# Swapping side chains in a minibinder against diguanylate cyclase

The target was diguanylate cyclase from Thermotogales.

Target sequence: MDGFHKLLTGEWVDSITRLPNHEFAKRIVDQLKQSEDLFYLLHVKLKFQASSDDLRNFVLSRVSSVIKHSVRIPKDFVCKMEGNDFCIVLHGIDDKEAKKIASRIKDSLHYLLLTYGSEKIQIDCDIEISTVGGAKDGDRNTL

Starting minibinder sequence: MSAKEKRDKKKVRAKYKAILLLYDLIEEMRKKFSKEDLIYYGSWGLYYVRQLQKYGKKYLTEEEKKDLKKIEKALEEMLKEAKAKQ

Predicted starting complex, target first:
């Protein structure tokens, strides 16, 4: 059973954040779209200054933890995207709830004060909210 | 089969396949050894397995039902181990 549906590659985890990586995120979202349920995606684009790769990796690791603690458990699914970005898959909620979660993430990152050696790092982000799935034509009016 | 039943079957089968992908992810994560991550993603998987067993039973084959039961047990044992203070 375990090997029955096992993915051919073994690299689904981002080495810096230890979150599912962007390739896994793409696959899981594509699969969930086939359910025709409405999902919200939060695309979190971090904004911060990093003088080194070590500092950047420290920030990404700490931010991933903050994001995981800012979302609903067990319903929300957090992934690492390319660059300094994250994605959160939300389901079973409406637009207002998705905006509330996005606001919570933004606030948590805004108040996060990080120190790396002698450097103090201020973090901000832009969060884009989008929808996937939820075939509108078949969803509400034909039921 | 009615249009509603076809849509419900498609929904259930898509979620089943998503659970298989998640389970493969979790097995890779066991190798990398983070109790917090195992609890987080394992709880996500266990929730969906149980939802599918409850609401999707009608559209799952007997083999898929057995697979879900095996996945459920594996996730429960993993969560028990990850939550234990050792």
């Amino acid at each position: 059973m375990d090997g029955f549906h096992k993915l051919l590659t073994g690299e689904w985890v981002d080495s810096i954040t230890r979150l599912p990586n962007h390739e896994f995120a793409k696959r899981i979202v594509d699969q969930l779209k086939q359910s025709e349920d409405l999902f919200y995606l939060l695309h979190v684009k971090l904004k911060f200054q990093a003088s080194s790769d070590d500092l950047r990796n420290f920030v990404l690791s700490r931010v991933s933890s903050v994001i995981k603690h800012s979302v609903r458990i067990p319903k929300d699914f957090v992934c690492k995207m390319e660059g300094n970005d994250f994605c959160i898959v939300l389901h079973g909620i409406d637009d207002k709830e998705a905006k509330k979660i996005a606001s919570r993430i933004k606030d948590s990152l805004h108040y996060l004060l990080l120190t790396y050696g002698s450097e103090k790092i201020q973090i901000d982000c832009d969060i884009e909210i989008s929808t996937v799935g939820g075939a509108k034509d078949g969803d509400r009016n034909t039921l | 089969m009615s249009a509603k039943e076809k849509r419900d079957k498609k929904k259930v089968r898509a979620k089943y396949k998503a659970i298989l992908l998640l389970y493969d992810l979790i097995e890779e994560m066991r190798k990398k050894f983070s109790k917090e991550d195992l609890i987080y993603y394992g709880s996500w998987g266990l929730y969906y397995v149980r939802q599918l067993q409850k609401y999707g039973k009608k559209y799952l084959t007997e083999e898929e039902k057995k697979d879900l039961k095996k996945i459920e047990k594996a996730l429960e044992e993993m969560l028990k181990e990850a939550k234990a203070k050792q």

All structures and binding outcomes described here were predicted computationally rather than measured.

## Ala14Leu

The first candidate, Ala14Leu, gave a predicted loss. In the binder's first helix, Ala14 had rested against the target's Gln34 and Ser35, with a hydrogen bond from its backbone to Gln31. With leucine, the binder could not be placed reliably, suggesting that the larger side chain did not fit so close to the target helix.

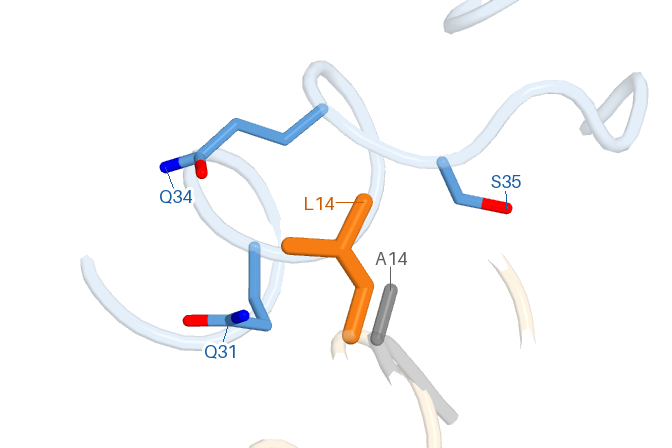
Ala14Leu beside target Gln31, Gln34 and Ser35, with the old side chain in gray, the new one in orange and target residues in blue. Throughout, dashed lines are the polar contacts of just the one model drawn; the discussion ignores those that don't recur across predictions.

## Tyr48His

Computed binding held steady with Tyr48His, in the second helix. Tyrosine had packed against the target's His91 and hydrogen-bonded to it, whereas the shorter histidine only grazed His91 and Lys75. That bond seemed dispensable in this setting, but with no advantage to the swap, the parent sequence kept tyrosine.

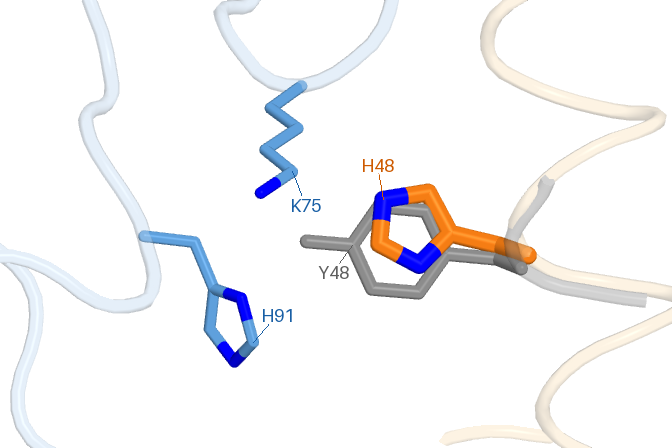
Tyr48His with target Lys75 and His91.

## Lys17Arg

Lys17Arg came out level in the prediction and was not kept. Both long, positive side chains lay against the target's Gln31. Some contacts disappeared elsewhere, including the bond from the binder's Ala14 backbone to Gln31, at no evident net cost.

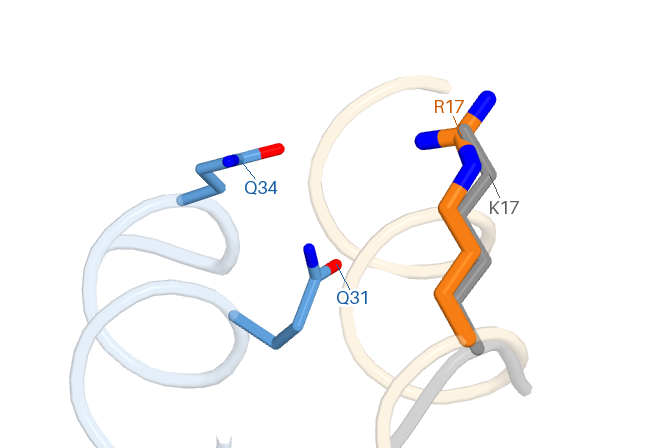
Lys17Arg near target Gln31 and Gln34.

## Leu25Phe

The Leu25Phe candidate came out behind in the prediction. Leucine had reached from the first helix into a hydrophobic patch formed by the target's Trp12, Pro20 and Phe24. Phenylalanine is also hydrophobic, yet it yielded no dependable complex. Its broad, rigid ring may have been a poor match for the available space.

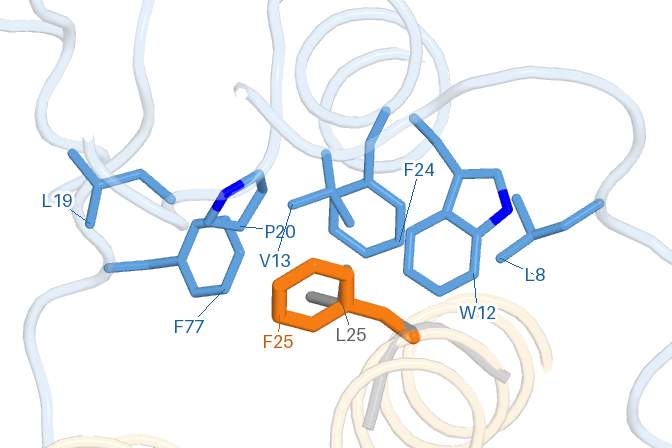
Leu25Phe among target residues including Trp12, Pro20 and Phe24.

## Glu27Asn

Glu27Asn left computed binding about where it was. The first-helix glutamate had sat near the target's Asp2, another negative charge, while asparagine made no lasting contact. Elsewhere, binder Met29 met target Val13, and binder Ile71 left target Met1. Relieving repulsion can help, but it brought no net benefit here, and glutamate stayed.

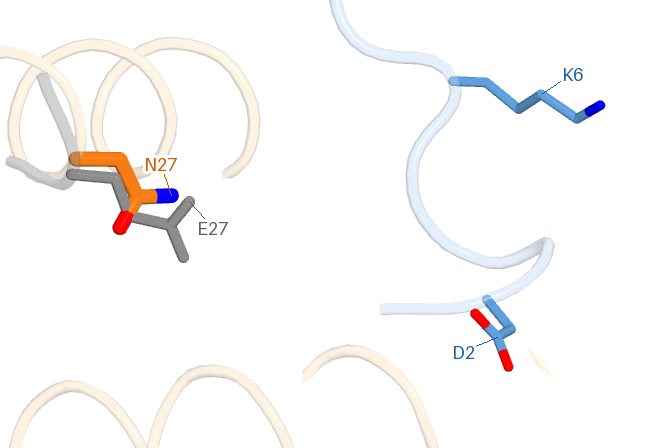
Glu27Asn with target Asp2 and Lys6.

## Leu20Asn

Computed binding went down with Leu20Asn. Leucine, on the first helix, had leaned against the target's His5, and the candidate had no well-defined placement. A small polar amide probably could not replace the nonpolar surface that leucine offered the ring.

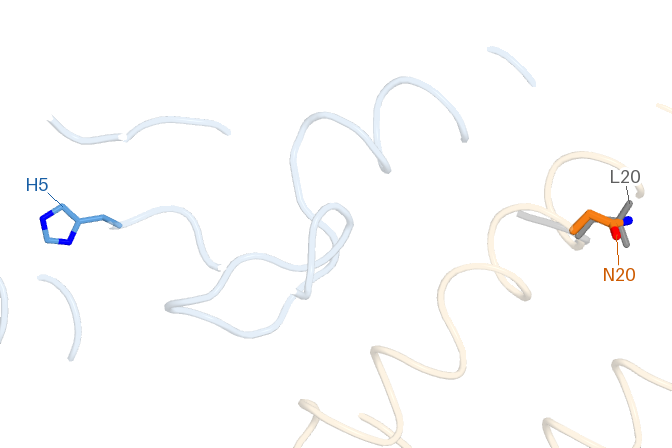
Leu20Asn beside target His5.

## Lys15Ser

Lys15Ser produced a large predicted loss. This first-helix lysine had packed against the target's Ser35 and formed a salt bridge with Asp37 in the adjoining loop. Serine has neither the reach nor the charge for that bridge, which may explain why no reliable complex emerged.

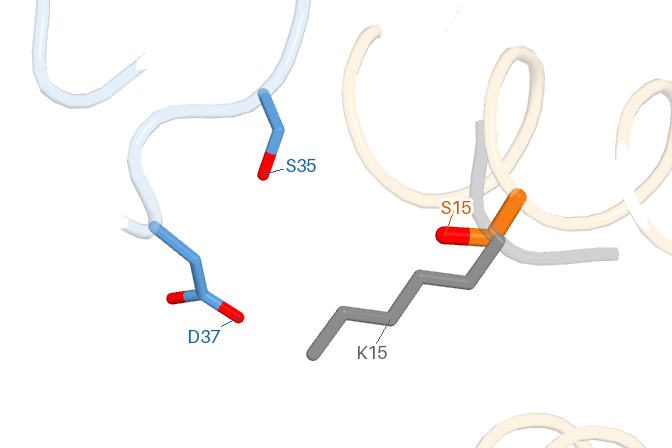
Lys15Ser with target Ser35 and Asp37.

## Ala18Ile

Ala18Ile brought a predicted gain, and this candidate became the parent sequence. Alanine had touched the target's Gln31 and Leu32; isoleucine kept those contacts and also reached Ile28. The added hydrocarbon plausibly filled spare room between the first helix and the target helix. Binder Tyr23 also met target Phe4, although binder Ala14 and Lys15 lost some contacts.

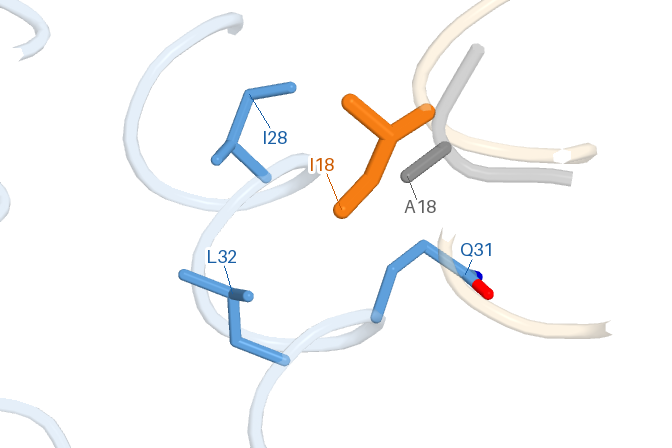
Ala18Ile with target Ile28, Gln31 and Leu32.

## Lys17Ile

On the new parent sequence, Lys17Ile was computed to be neutral and was set aside. Isoleucine lay against the target's Gln31 as lysine had, while binder Leu21 lost touch with target Ile28. Since lysine, arginine and isoleucine all served, this position appeared to need no particular charge.

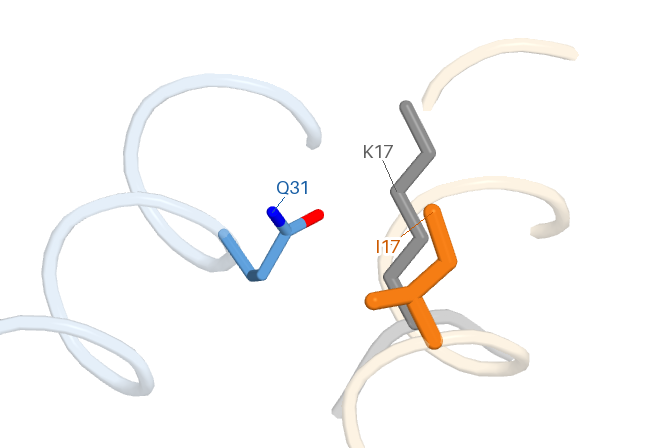
Lys17Ile beside target Gln31.

## Ser43Asn

Ser43Asn made little difference to the prediction, so serine remained. Both side chains merely brushed the target's Pro74 from the second helix, consistent with a peripheral role. Binder Tyr47 gained contact with target Lys75, while binder Leu21 and Leu25 parted from target Ile28 and Pro20, respectively.

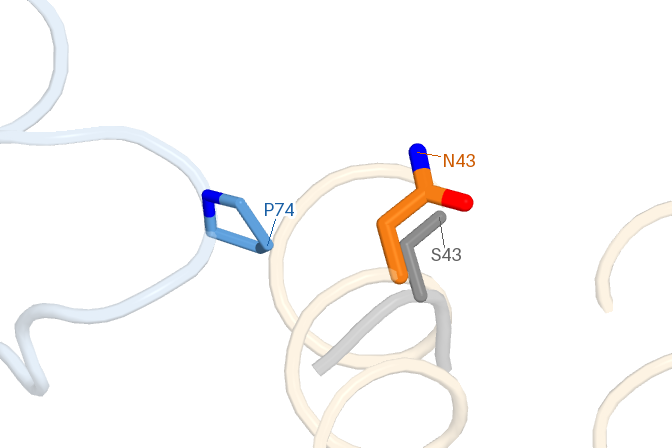
Ser43Asn near target Pro74.

## Asp24Tyr

Asp24Tyr was computed to be strongly unfavorable. The first-helix aspartate had rested on the target's Lys6 and hydrogen-bonded to the backbone of Leu7. With tyrosine, the binder's placement became uncertain. A compact carboxylate readily accepts backbone hydrogen bonds, and a bulky ring probably could not reproduce that geometry.

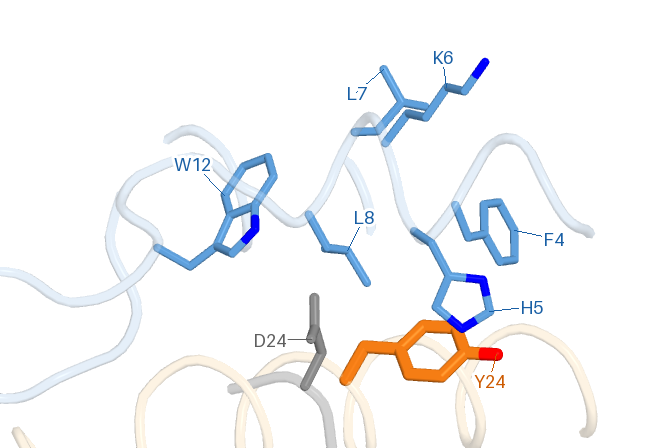
Asp24Tyr among target residues including Lys6, Leu7 and Trp12.

## Tyr40Glu

The Tyr40Glu candidate came out ahead in the prediction, and the swap joined Ala18Ile in the parent sequence. Tyrosine, on the second helix, had packed against the target's Ile73, whereas glutamate only skimmed Ile73 and Pro74. The binder shifted, its Tyr41 losing contact with target Phe77 and Val78, and its Tyr47 with target Pro74. These contact changes did not explain the gain.

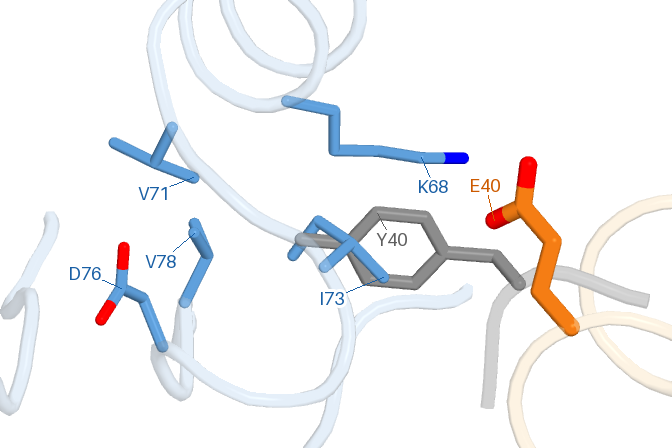
Tyr40Glu with target residues including Lys68, Ile73 and Asp76.

## Asp24Lys

Computed binding went down sharply with Asp24Lys. In the shifted parent, aspartate had hydrogen-bonded to the target's Trp12 and to the backbone of Leu7 and Thr9, while packing against Leu8 and Trp12. Lysine, whose charged side chain cannot accept hydrogen bonds, gave no trustworthy complex. Together with the tyrosine result, this pointed to a need for a short acceptor.

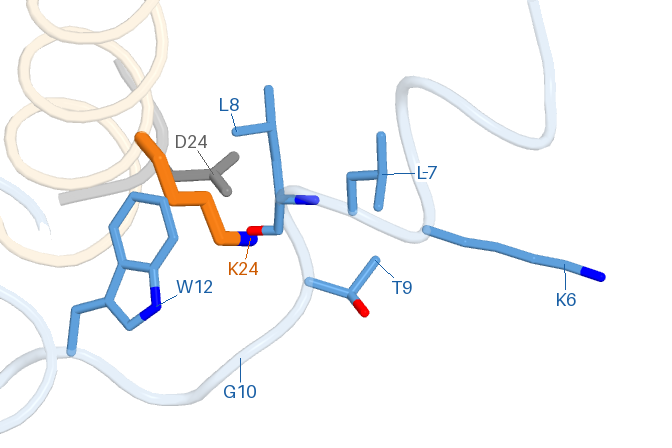
Asp24Lys with target residues including Leu7, Leu8, Thr9 and Trp12.

## Lys11Met

Lys11Met fell far behind in the prediction. By this stage, the first-helix Lys11 lay against the target's Ser35 and formed a salt bridge with Asp37. Methionine offered similar length without the charge, and the binder found no settled position. The charge therefore seemed to be what mattered beside this acidic loop.

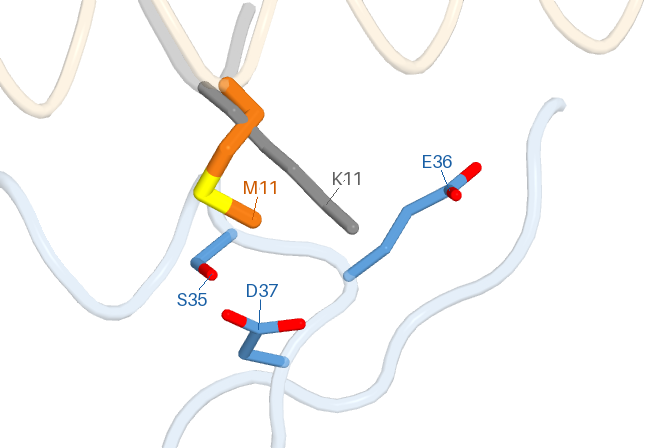
Lys11Met with target Ser35, Glu36 and Asp37.

## Leu20Arg

A large predicted loss followed Leu20Arg. In this parent, leucine nestled against the target's Leu7 and Leu8, while the arginine candidate could not be positioned with confidence. As both a small polar residue and a long charged one had fared poorly here, the position appeared to favor a hydrophobic side chain.

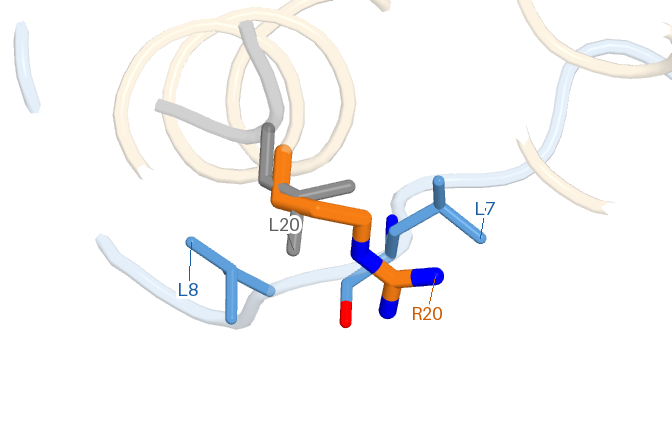
Leu20Arg overlaid on the parent's pose, with target Leu7 and Leu8.

## Leu22Arg

Leu22Arg was computed to be highly unfavorable. The first-helix leucine had made only glancing contact with the target's Phe24, too little by itself to explain why arginine left no reliable complex. One possibility was the cost of burying a charge near the target's aromatic rings or between the binder's own helices.

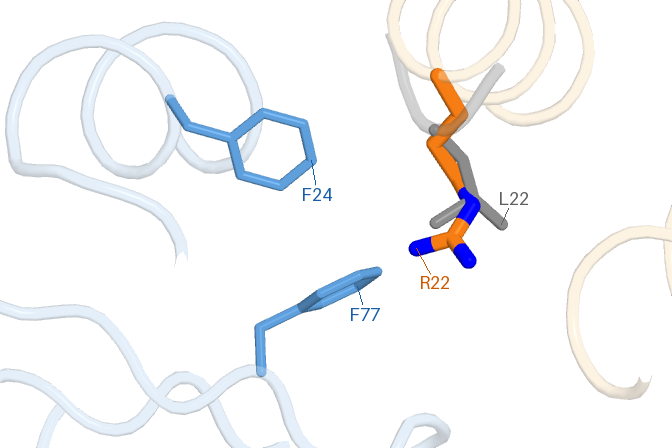
Leu22Arg overlaid on the parent's pose, with target Phe24 and Phe77.

## Met29His

Computed binding went up markedly with Met29His, and the swap was kept. Near the end of the first helix, methionine had packed against the target's Val13. Histidine lay against Glu11, Trp12 and Val13, hydrogen-bonding to Glu11 and to the backbone of Trp12. A ring that can both pack and form hydrogen bonds plausibly suited this partly polar loop.

The binder shifted again, which may also have contributed. Its Lys10, Leu22 and Asp24 gained packing against target Ser35, Phe24 and Leu7, respectively, while its Leu21, Leu25 and Glu28 gave up some contacts.

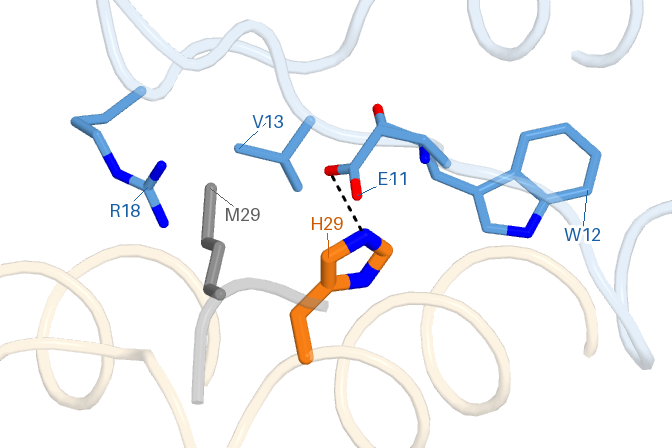
Met29His with target Glu11, Trp12, Val13 and Arg18.

## Ala18Ile, Tyr40Glu and Met29His together

The best design carried these three swaps and came out far ahead of the start in the prediction, with a confidently modelled interface.

Final sequence: MSAKEKRDKKKVRAKYKIILLLYDLIEEHRKKFSKEDLIEYGSWGLYYVRQLQKYGKKYLTEEEKKDLKKIEKALEEMLKEAKAKQ

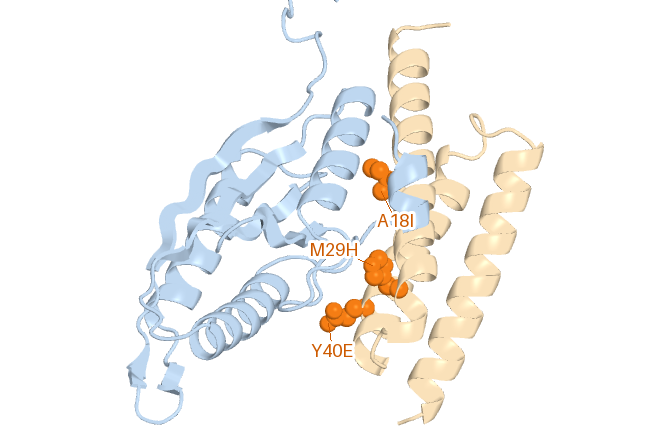
The final complex, with the target in pale blue, the binder in pale orange and the Ala18Ile, Tyr40Glu and Met29His side chains as orange spheres.

## What the predictions favored for this target

Along the binder's first helix, the predictions favored a hydrophobic middle. Ile18 fitted against target Ile28, Gln31 and Leu32, while the binder's Leu21, Leu22 and Leu25 gathered around target Phe24. Polar residues flanked this patch: binder Lys10 and Lys11 paired with target Glu36 and Asp37, and binder His29 bonded to target Glu11 and Trp12. Lysine at 15, leucine at 20 and aspartate at 24 were also preferred over the replacements tried.

On the second helix, aromatic Tyr41, Trp44, Tyr47 and Tyr48 covered the target's Pro20, Pro74, Lys75 and Phe77. In the final model, binder Asp37 and Glu40 formed salt bridges with target Arg18 and Lys68, respectively. Most of these positions were never varied, so their preferences remained inferences.

Binder positions 17, 27, 43 and 48 tolerated the swaps tried without a predicted gain. The predictions argued against extra bulk at 14 or 25, removing the positive charge at 11 or 15, polar or charged residues at 20, arginine at 22, and larger side chains in place of Asp24.